The target is MobC, a plasmid mobilization relaxosome protein from Fusobacteriaceae; the sequence used here may be a single domain of it. The site is a long, mostly helical surface in its C-terminal part, where leucines and aromatic residues are interspersed with charged and polar side chains.

Target sequence: MKNLSVRLNEEDYNILEIKSNALGVTKNEFIRRIIRLSVIDNIEDFNTNLKELLLLKRSLSNNINQLAKKGHNVEKFEEVKKELDELWESLNQ

The binder is a 66-residue minibinder with three helices.

Starting sequence: SREVRRILRAAIRFLRQAKRSGSATKRDLRVIIDIALEGAFLSDDDDEDESVREVIDLLRELIAQQ

Computed backbone of the complex, before any changes:
């Protein structure tokens, strides 16, 4: 048996407490079940897609001046930026 | 451009998976928001503009699920 220490924020700890109690198992057993029962293919695909995104973003950022077009949709860009800022703010509430 | 389309398509795939799995973190969504901003800045045709809109729509849907 290998030992693992993790730090959880208050919200995640409370969720773990509620769900493990509902199943009548220890927090450790709940974690072990989640590890075994998680949809491995979706998790691996998810992590692979995220790694791909980060590589593409770095490539794009490195070449942004060469990829830049004439600035003919500045107003449209500003509308998109405002919308995205609002979405980000809602995640922080 | 080809690079802009690639990254926007990858972002759309990621968001669709995140909707199914519920596993995207706030940090992951920050990355997607930055990609949408860069895509909107670099967009030069209607297809790229539509892709940026799709990313925004998927972000909105994902956030509403929370």
């Amino acid at each position: 048996m290998k030992n693992l220490s993790v730090r959880l924020n208050e919200e995640d700890y409370n969720i773990l407490e509620i769900k493990s109690n509902a199943l009548g198992v220890t927090k450790n057993e709940f974690i072990r079940r989640i590890i075994r029962l998680s949809v491995i293919d979706n998790i691996e695909d998810f992590n692979t897609n995220l790694k791909e995104l980060l590589l593409l973003k770095r490539s794009l950022s490195n070449n942004i001046n060469q990829l830049a077009k004439k600035g003919h949709n500045v107003e449209k860009f500003e509308e998109v930026k405002k919308e995205l800022d609002e979405l980000w703010e809602s995640l922080n509430q | 451009s080809r690079e802009v389309r690639r990254i926007l398509r990858a972002a759309i795939r990621f968001l669709r998976q995140a909707k199914r799995s519920g596993s995207a973190t706030k940090r992951d969504l920050r990355v997607i928001i930055d990609i949408a901003l860069e895509g909107a800045f670099l967009s030069d045709d209607d297809d790229e503009d539509e892709s940026v809109r799709e990313v925004i729509d998927l972000l909105r849907e994902l956030i509403a699920q929370q």

All structures and effects described here are computed predictions, and none has been confirmed by experiment.

At the start, binder helix 1 runs along the target from Phe46 to Leu67. Helix 2 touches that stretch too, along with target Phe77 to Asn92, and helix 3 follows target Lys76 to Leu91. Each design is made from, and compared with, the best so far, called the incumbent. Mutations are always in the binder.

Design 1, Ala10→Val + Phe41→Ile, is predicted to diminish binding. Both positions keep their partners: Val10 in helix 1 rests against target Leu53, and Ile41 in helix 2 against target Phe77. Elsewhere, packing against target Asn92 and Lys76 is lost. The β-branched side chains may shift the fit, but neither mutation can be singled out. The starting design remains the incumbent.

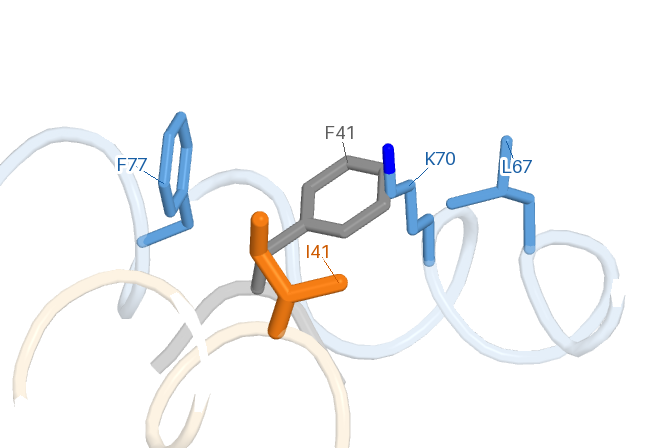
Phe41→Ile near target Leu67, Lys70 and Phe77, with the old side chain gray, the new one orange and target residues blue. In every panel, a dashed line is a polar contact in that particular model; some don't hold up in repeat predictions, and the text doesn't count them.

Design 2 carries Lys26→Leu + Val52→Pro + Leu59→Ala, and predicted binding falls sharply. In the incumbent, Lys26 lies against target Trp88 and Leu91 and hydrogen-bonds to target Asn92. In helix 3, Val52 meets target Val80, while Leu59 only grazes target Leu84 and Leu87. The variant cannot be placed reliably, so its contacts are unknown. Proline lacks the backbone NH that a helix uses, making it a plausible but unproven cause.

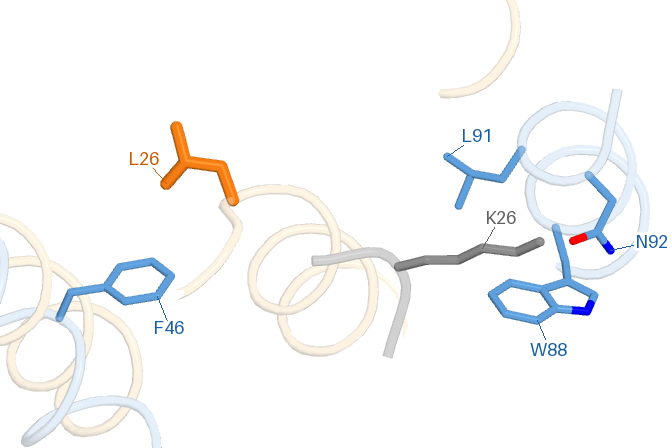
Lys26→Leu, laid onto the incumbent's pose, with target Phe46, Trp88, Leu91 and Asn92.

In design 3, Ser21→Glu + Arg30→Val + Ile56→Gln is predicted to diminish binding greatly. Ser21 has little contact to lose, but Arg30 rests on target Trp88, and Ile56 sits among target Val80, Glu83 and Leu84. No dependable complex emerges. Shortening one side chain and putting a polar amide into a largely nonpolar patch could both contribute.

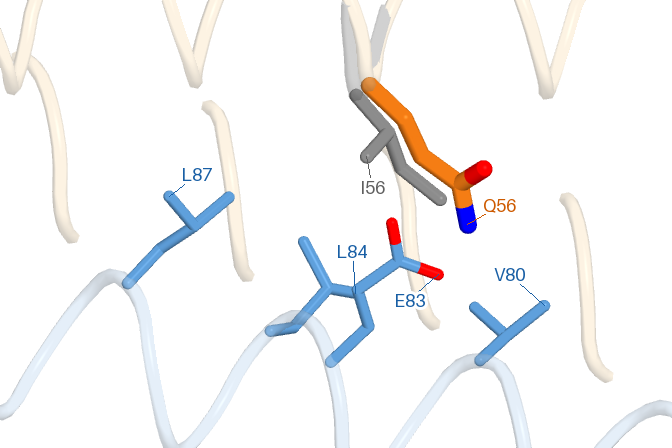
Ile56→Gln, laid onto the incumbent's pose, with target Val80, Glu83, Leu84 and Leu87.

Design 4 makes one mutation, Glu38→Met, which is predicted to boost binding. The glutamate in helix 2 forms a salt bridge with target Lys57, hydrogen-bonds to target Ser61 and touches target Leu60. Methionine packs against all three, while binder Asp34 takes over the salt bridge; binder Asp49 stops packing against target Lys76. The likely benefit is more nonpolar contact with the charge of target Lys57 still paired. This design becomes the incumbent.

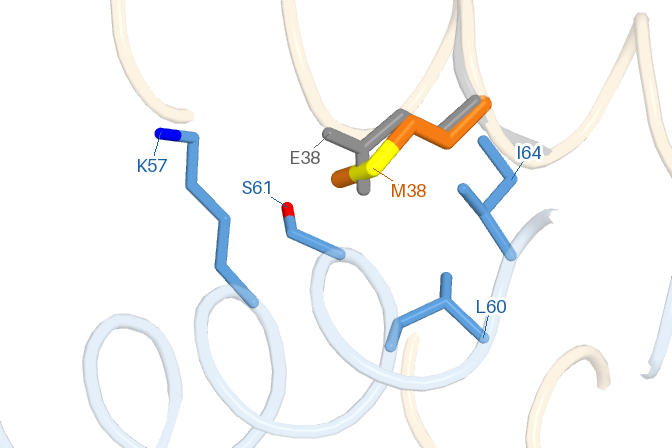
Glu38→Met with target Lys57, Leu60, Ser61 and Ile64.

With Ile35→Glu + Leu42→Thr, design 5 suffers a large drop in predicted binding. Both original residues are hydrophobic contacts on helix 2: Ile35 meets target Leu53 and Lys57, and Leu42 meets target Leu60, Ile64, Leu67 and Ala68. The variant's placement is uncertain. Burying a carboxylate beside a leucine is probably costly, although its effect cannot be separated from the threonine's.

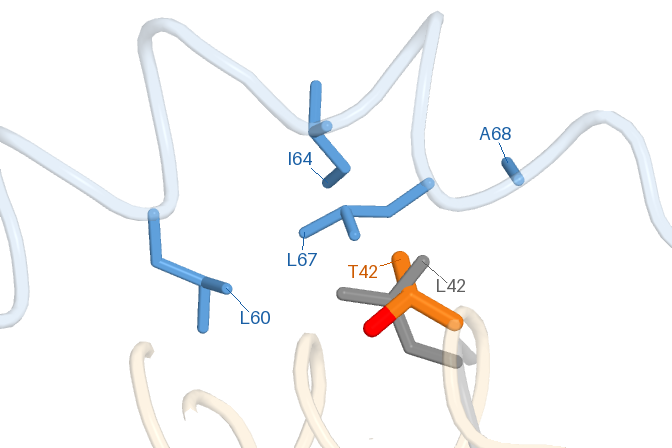
Leu42→Thr, laid onto the incumbent's pose, with target Leu60, Ile64, Leu67 and Ala68.

Design 6, Ala10→Lys + Phe41→Gln, leaves predicted binding about the same. Lys10 keeps contact with target Leu53 and reaches target Leu56, adding a salt bridge to target Glu52 and a backbone hydrogen bond with target Asn49. Binder Arg13 also pairs with target Asp45. Gln41 retains target Phe77 and makes a backbone hydrogen bond with target His72, but loses the ring's contacts with target Ile64 and Ala68. Gains and losses may cancel, and neither mutation is kept.

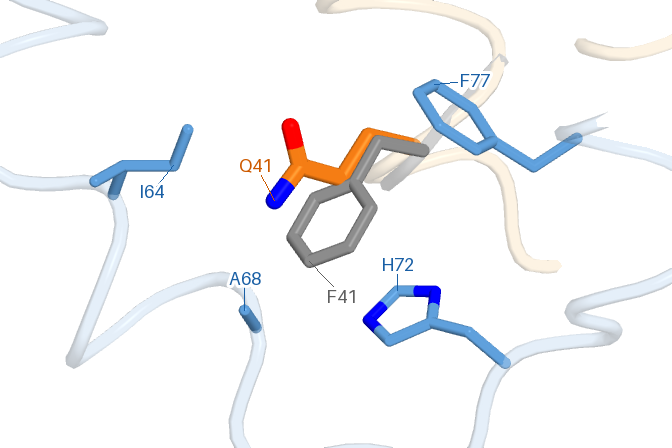
Phe41→Gln with target Ile64, Ala68, His72 and Phe77.

Arg53→Gln, in design 7, is predicted to be neutral. The arginine in helix 3 forms a salt bridge with target Glu83, which glutamine scarcely reaches. That bridge appears dispensable, perhaps because binder Arg60 can pair with the same glutamate. The incumbent stands.

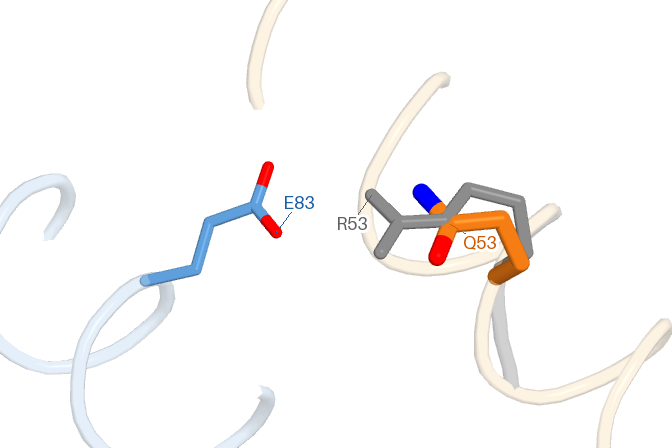
Arg53→Gln with target Glu83.

Design 8 introduces Ser43→Ala, with no appreciable change in predicted binding. The position lies in the loop after helix 2, and neither side chain makes a lasting contact with the target. The incumbent keeps its serine.

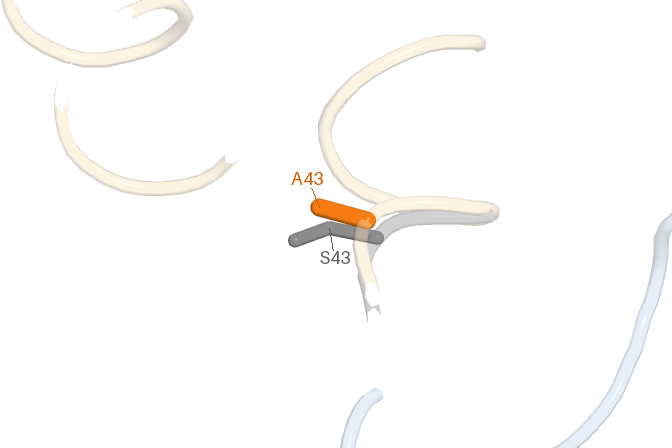
Ser43→Ala, with no target residue close enough to draw.

In design 9, Glu3→Leu + Ala11→Phe is predicted to diminish binding severely. Both helix 1 residues make only glancing contact in the incumbent, Glu3 with target Leu60 and Leu67, and Ala11 with target Leu53. Those contacts do not explain the loss, and the variant has no trustworthy pose. One possibility is that a phenyl ring cannot fit where the alanine sits.

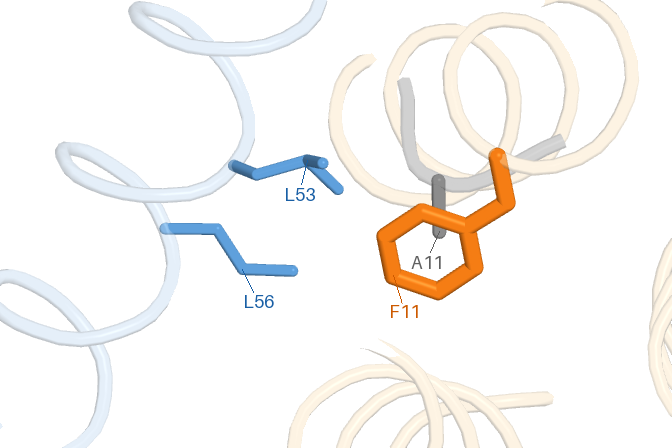
Ala11→Phe with target Leu53 and Leu56.

Design 10 combines Asp28→Gln + Leu42→Gly, and predicted binding holds steady. Gln28 keeps the contact with target Leu50 and adds target Phe46. Gly42 gives up the leucine's packing and merely brushes target Ile64 and Leu67. Either Leu42 matters less than its contacts suggest, or Gln28 compensates. This points tentatively to Ile35→Glu as the greater problem in design 5. Neither mutation is carried forward.

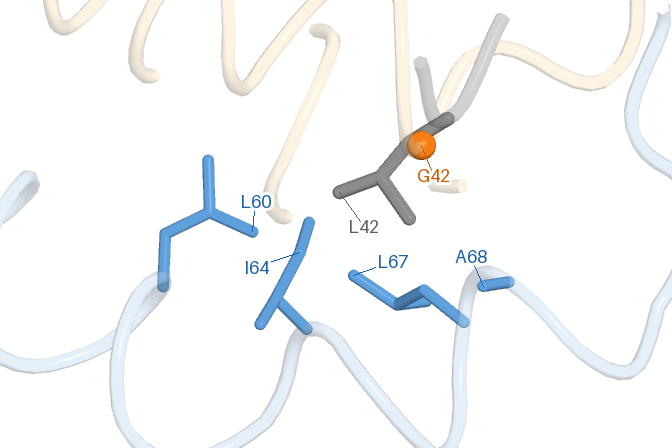
Leu42→Gly with target Leu60, Ile64, Leu67 and Ala68.

Ala36→Trp alone makes design 11, and it is predicted to diminish binding greatly. Ala36 sits in helix 2 directly against target Leu84. With tryptophan there, the complex can no longer be modelled with confidence. The likely reason is steric: a space suited to a methyl group cannot take an indole.

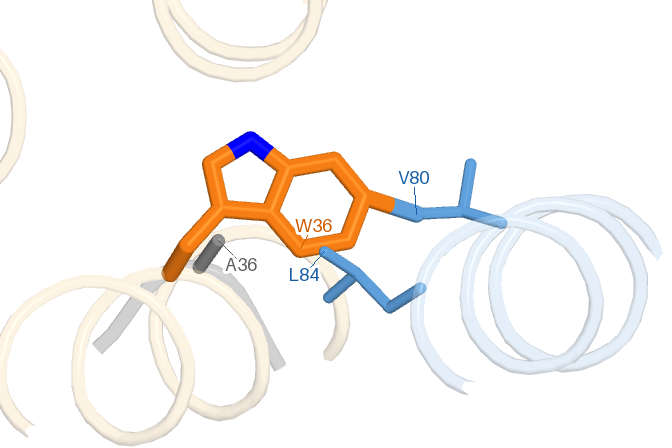
Ala36→Trp with target Val80 and Leu84.

For design 12, Asp34→Pro + Phe41→Ile + Asp44→Trp, predicted binding is far weaker. In the incumbent, Asp34 pairs with target Lys57, Phe41 contacts target Ile64, Ala68 and Phe77, and loop residue Asp44 has no regular partner. The new contacts cannot be read reliably. Proline would remove the salt bridge and may distort helix 2, though the other mutations could add to the damage.

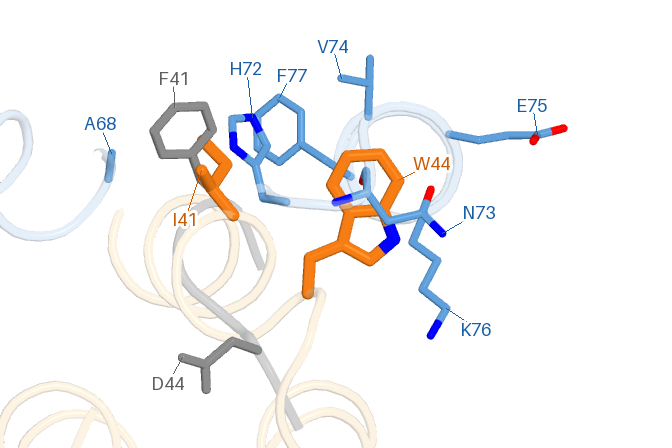
Phe41→Ile + Asp44→Trp, laid onto the incumbent's pose, with target Ala68 and His72 through Phe77.

Design 13, Ser23→Leu + Asp44→Glu, is predicted to boost binding. In the loop after helix 1, serine hardly reaches target Phe46, whereas leucine packs against both that ring and target Ile40. Position 44 still has no stable contact. Meanwhile, Met38 loses touch with target Ser61, and Phe41 with target Ala68. The added hydrophobic contact is a plausible explanation, but it is not tested alone. Both mutations enter the incumbent.

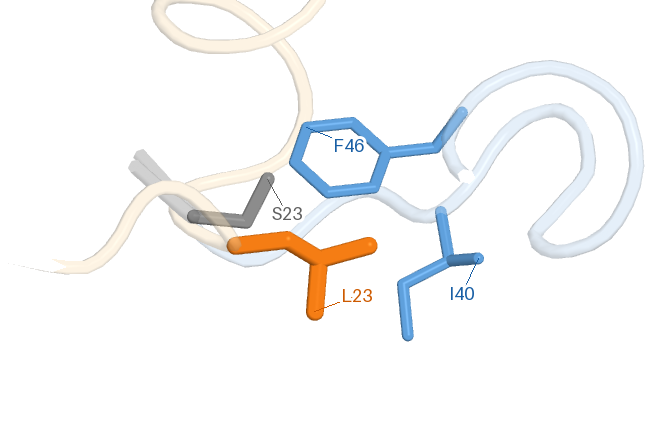
Ser23→Leu with target Ile40 and Phe46.

Design 14 carries Ile63→Val and is essentially unchanged in predicted binding. Near the end of helix 3, valine reaches target Leu87 and Leu91 as isoleucine does, and binder Phe41 regains target Ala68. Either branched hydrophobic residue seems adequate, and isoleucine stays.

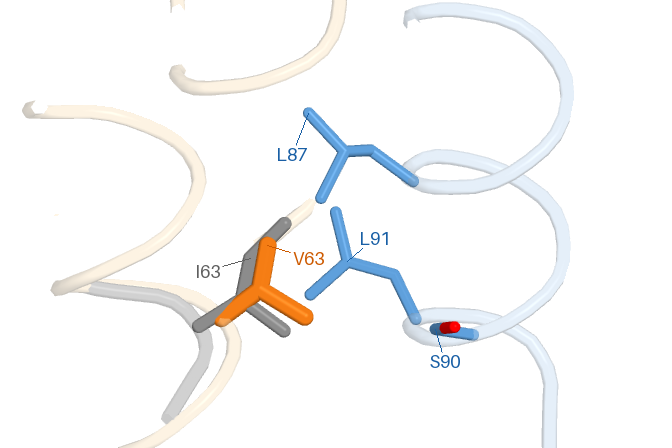
Ile63→Val with target Leu87, Ser90 and Leu91.

Design 15 repeats Ser43→Ala on the current incumbent, and the predicted effect is again neutral. Alanine just grazes target Lys70. Farther away, the hydrogen bond to target Asn92 passes from binder Lys26 to Arg30, and packing is gained at target Leu87 and Phe77 but reduced at target Trp88 and Glu83. The reshuffle brings no evident advantage, and the incumbent is unchanged.

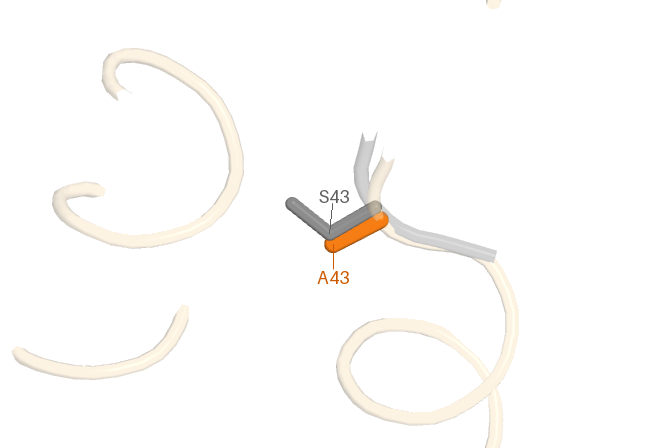
Ser43→Ala, with no target residue near enough to be shown.

In design 16, Ile7→Thr + Gln17→Ser + Ser43→Ala is predicted to boost binding. In helix 1, Thr7 keeps target Leu56 and Leu60 but loses target Lys57. Ser17 preserves the hydrogen bond to target Asn49 while leaving target Phe46, and Ala43 has no persistent contact. Binder Glu3 now packs against target Leu60 and hydrogen-bonds to its backbone and to target Ser59. Since Ser43→Ala is neutral alone, the smaller helix 1 side chains may be responsible, perhaps by letting that helix settle closer. All three mutations are kept.

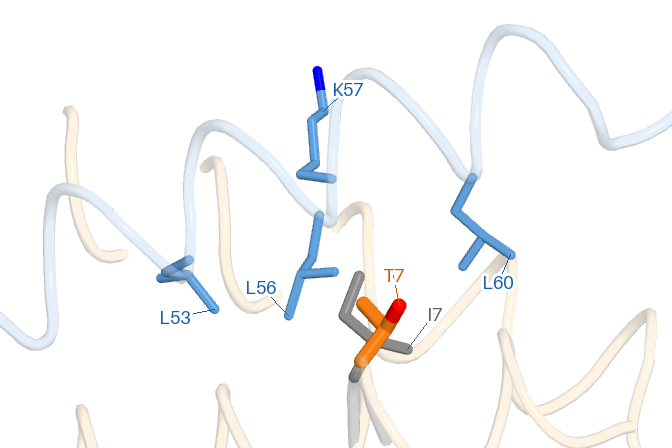
Ile7→Thr with target Leu53, Leu56, Lys57 and Leu60.

Design 16 is the best overall, with a confidently modelled interface and much better predicted binding than the start. It carries Ile7→Thr + Gln17→Ser + Ser23→Leu + Glu38→Met + Ser43→Ala + Asp44→Glu.

Final sequence: SREVRRTLRAAIRFLRSAKRSGLATKRDLRVIIDIALMGAFLAEDDDEDESVREVIDLLRELIAQQ

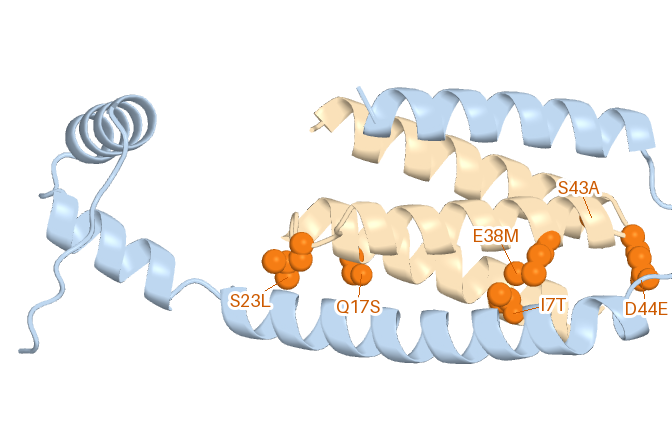
The whole final complex, with the target pale blue, the binder pale orange and side chains that differ from the start as orange spheres.

Against MobC, the predictions favor a long hydrophobic face centered on binder helix 2. The clearest preference is for methionine over glutamate at position 38, against target Lys57, Leu60 and Ile64, with binder Asp34 pairing with the lysine. Position 36 appears to need a small side chain against target Leu84, and position 35 probably a nonpolar one against target Leu53. Binder Phe41 covers target Phe77, Lys26 and Arg30 rest on target Trp88, and Ile56 meets target Val80 and Leu84, although these are only mutated in combination. Binder Phe14, Ile33 and Leu37 add packing but are untested.

Around this core, the favored combinations place a leucine at binder position 23 beside target Phe46, and compact polar residues at positions 7 and 17, with Glu3 hydrogen-bonding to the target. Binder positions 43, 53 and 63 tolerate the substitutions tried, and extra salt bridges do not necessarily improve predicted binding. The predictions argue most directly against bulk at position 36 and, less certainly, against a large ring at 11, proline within the helices, and charged or polar replacements at 35 and 56.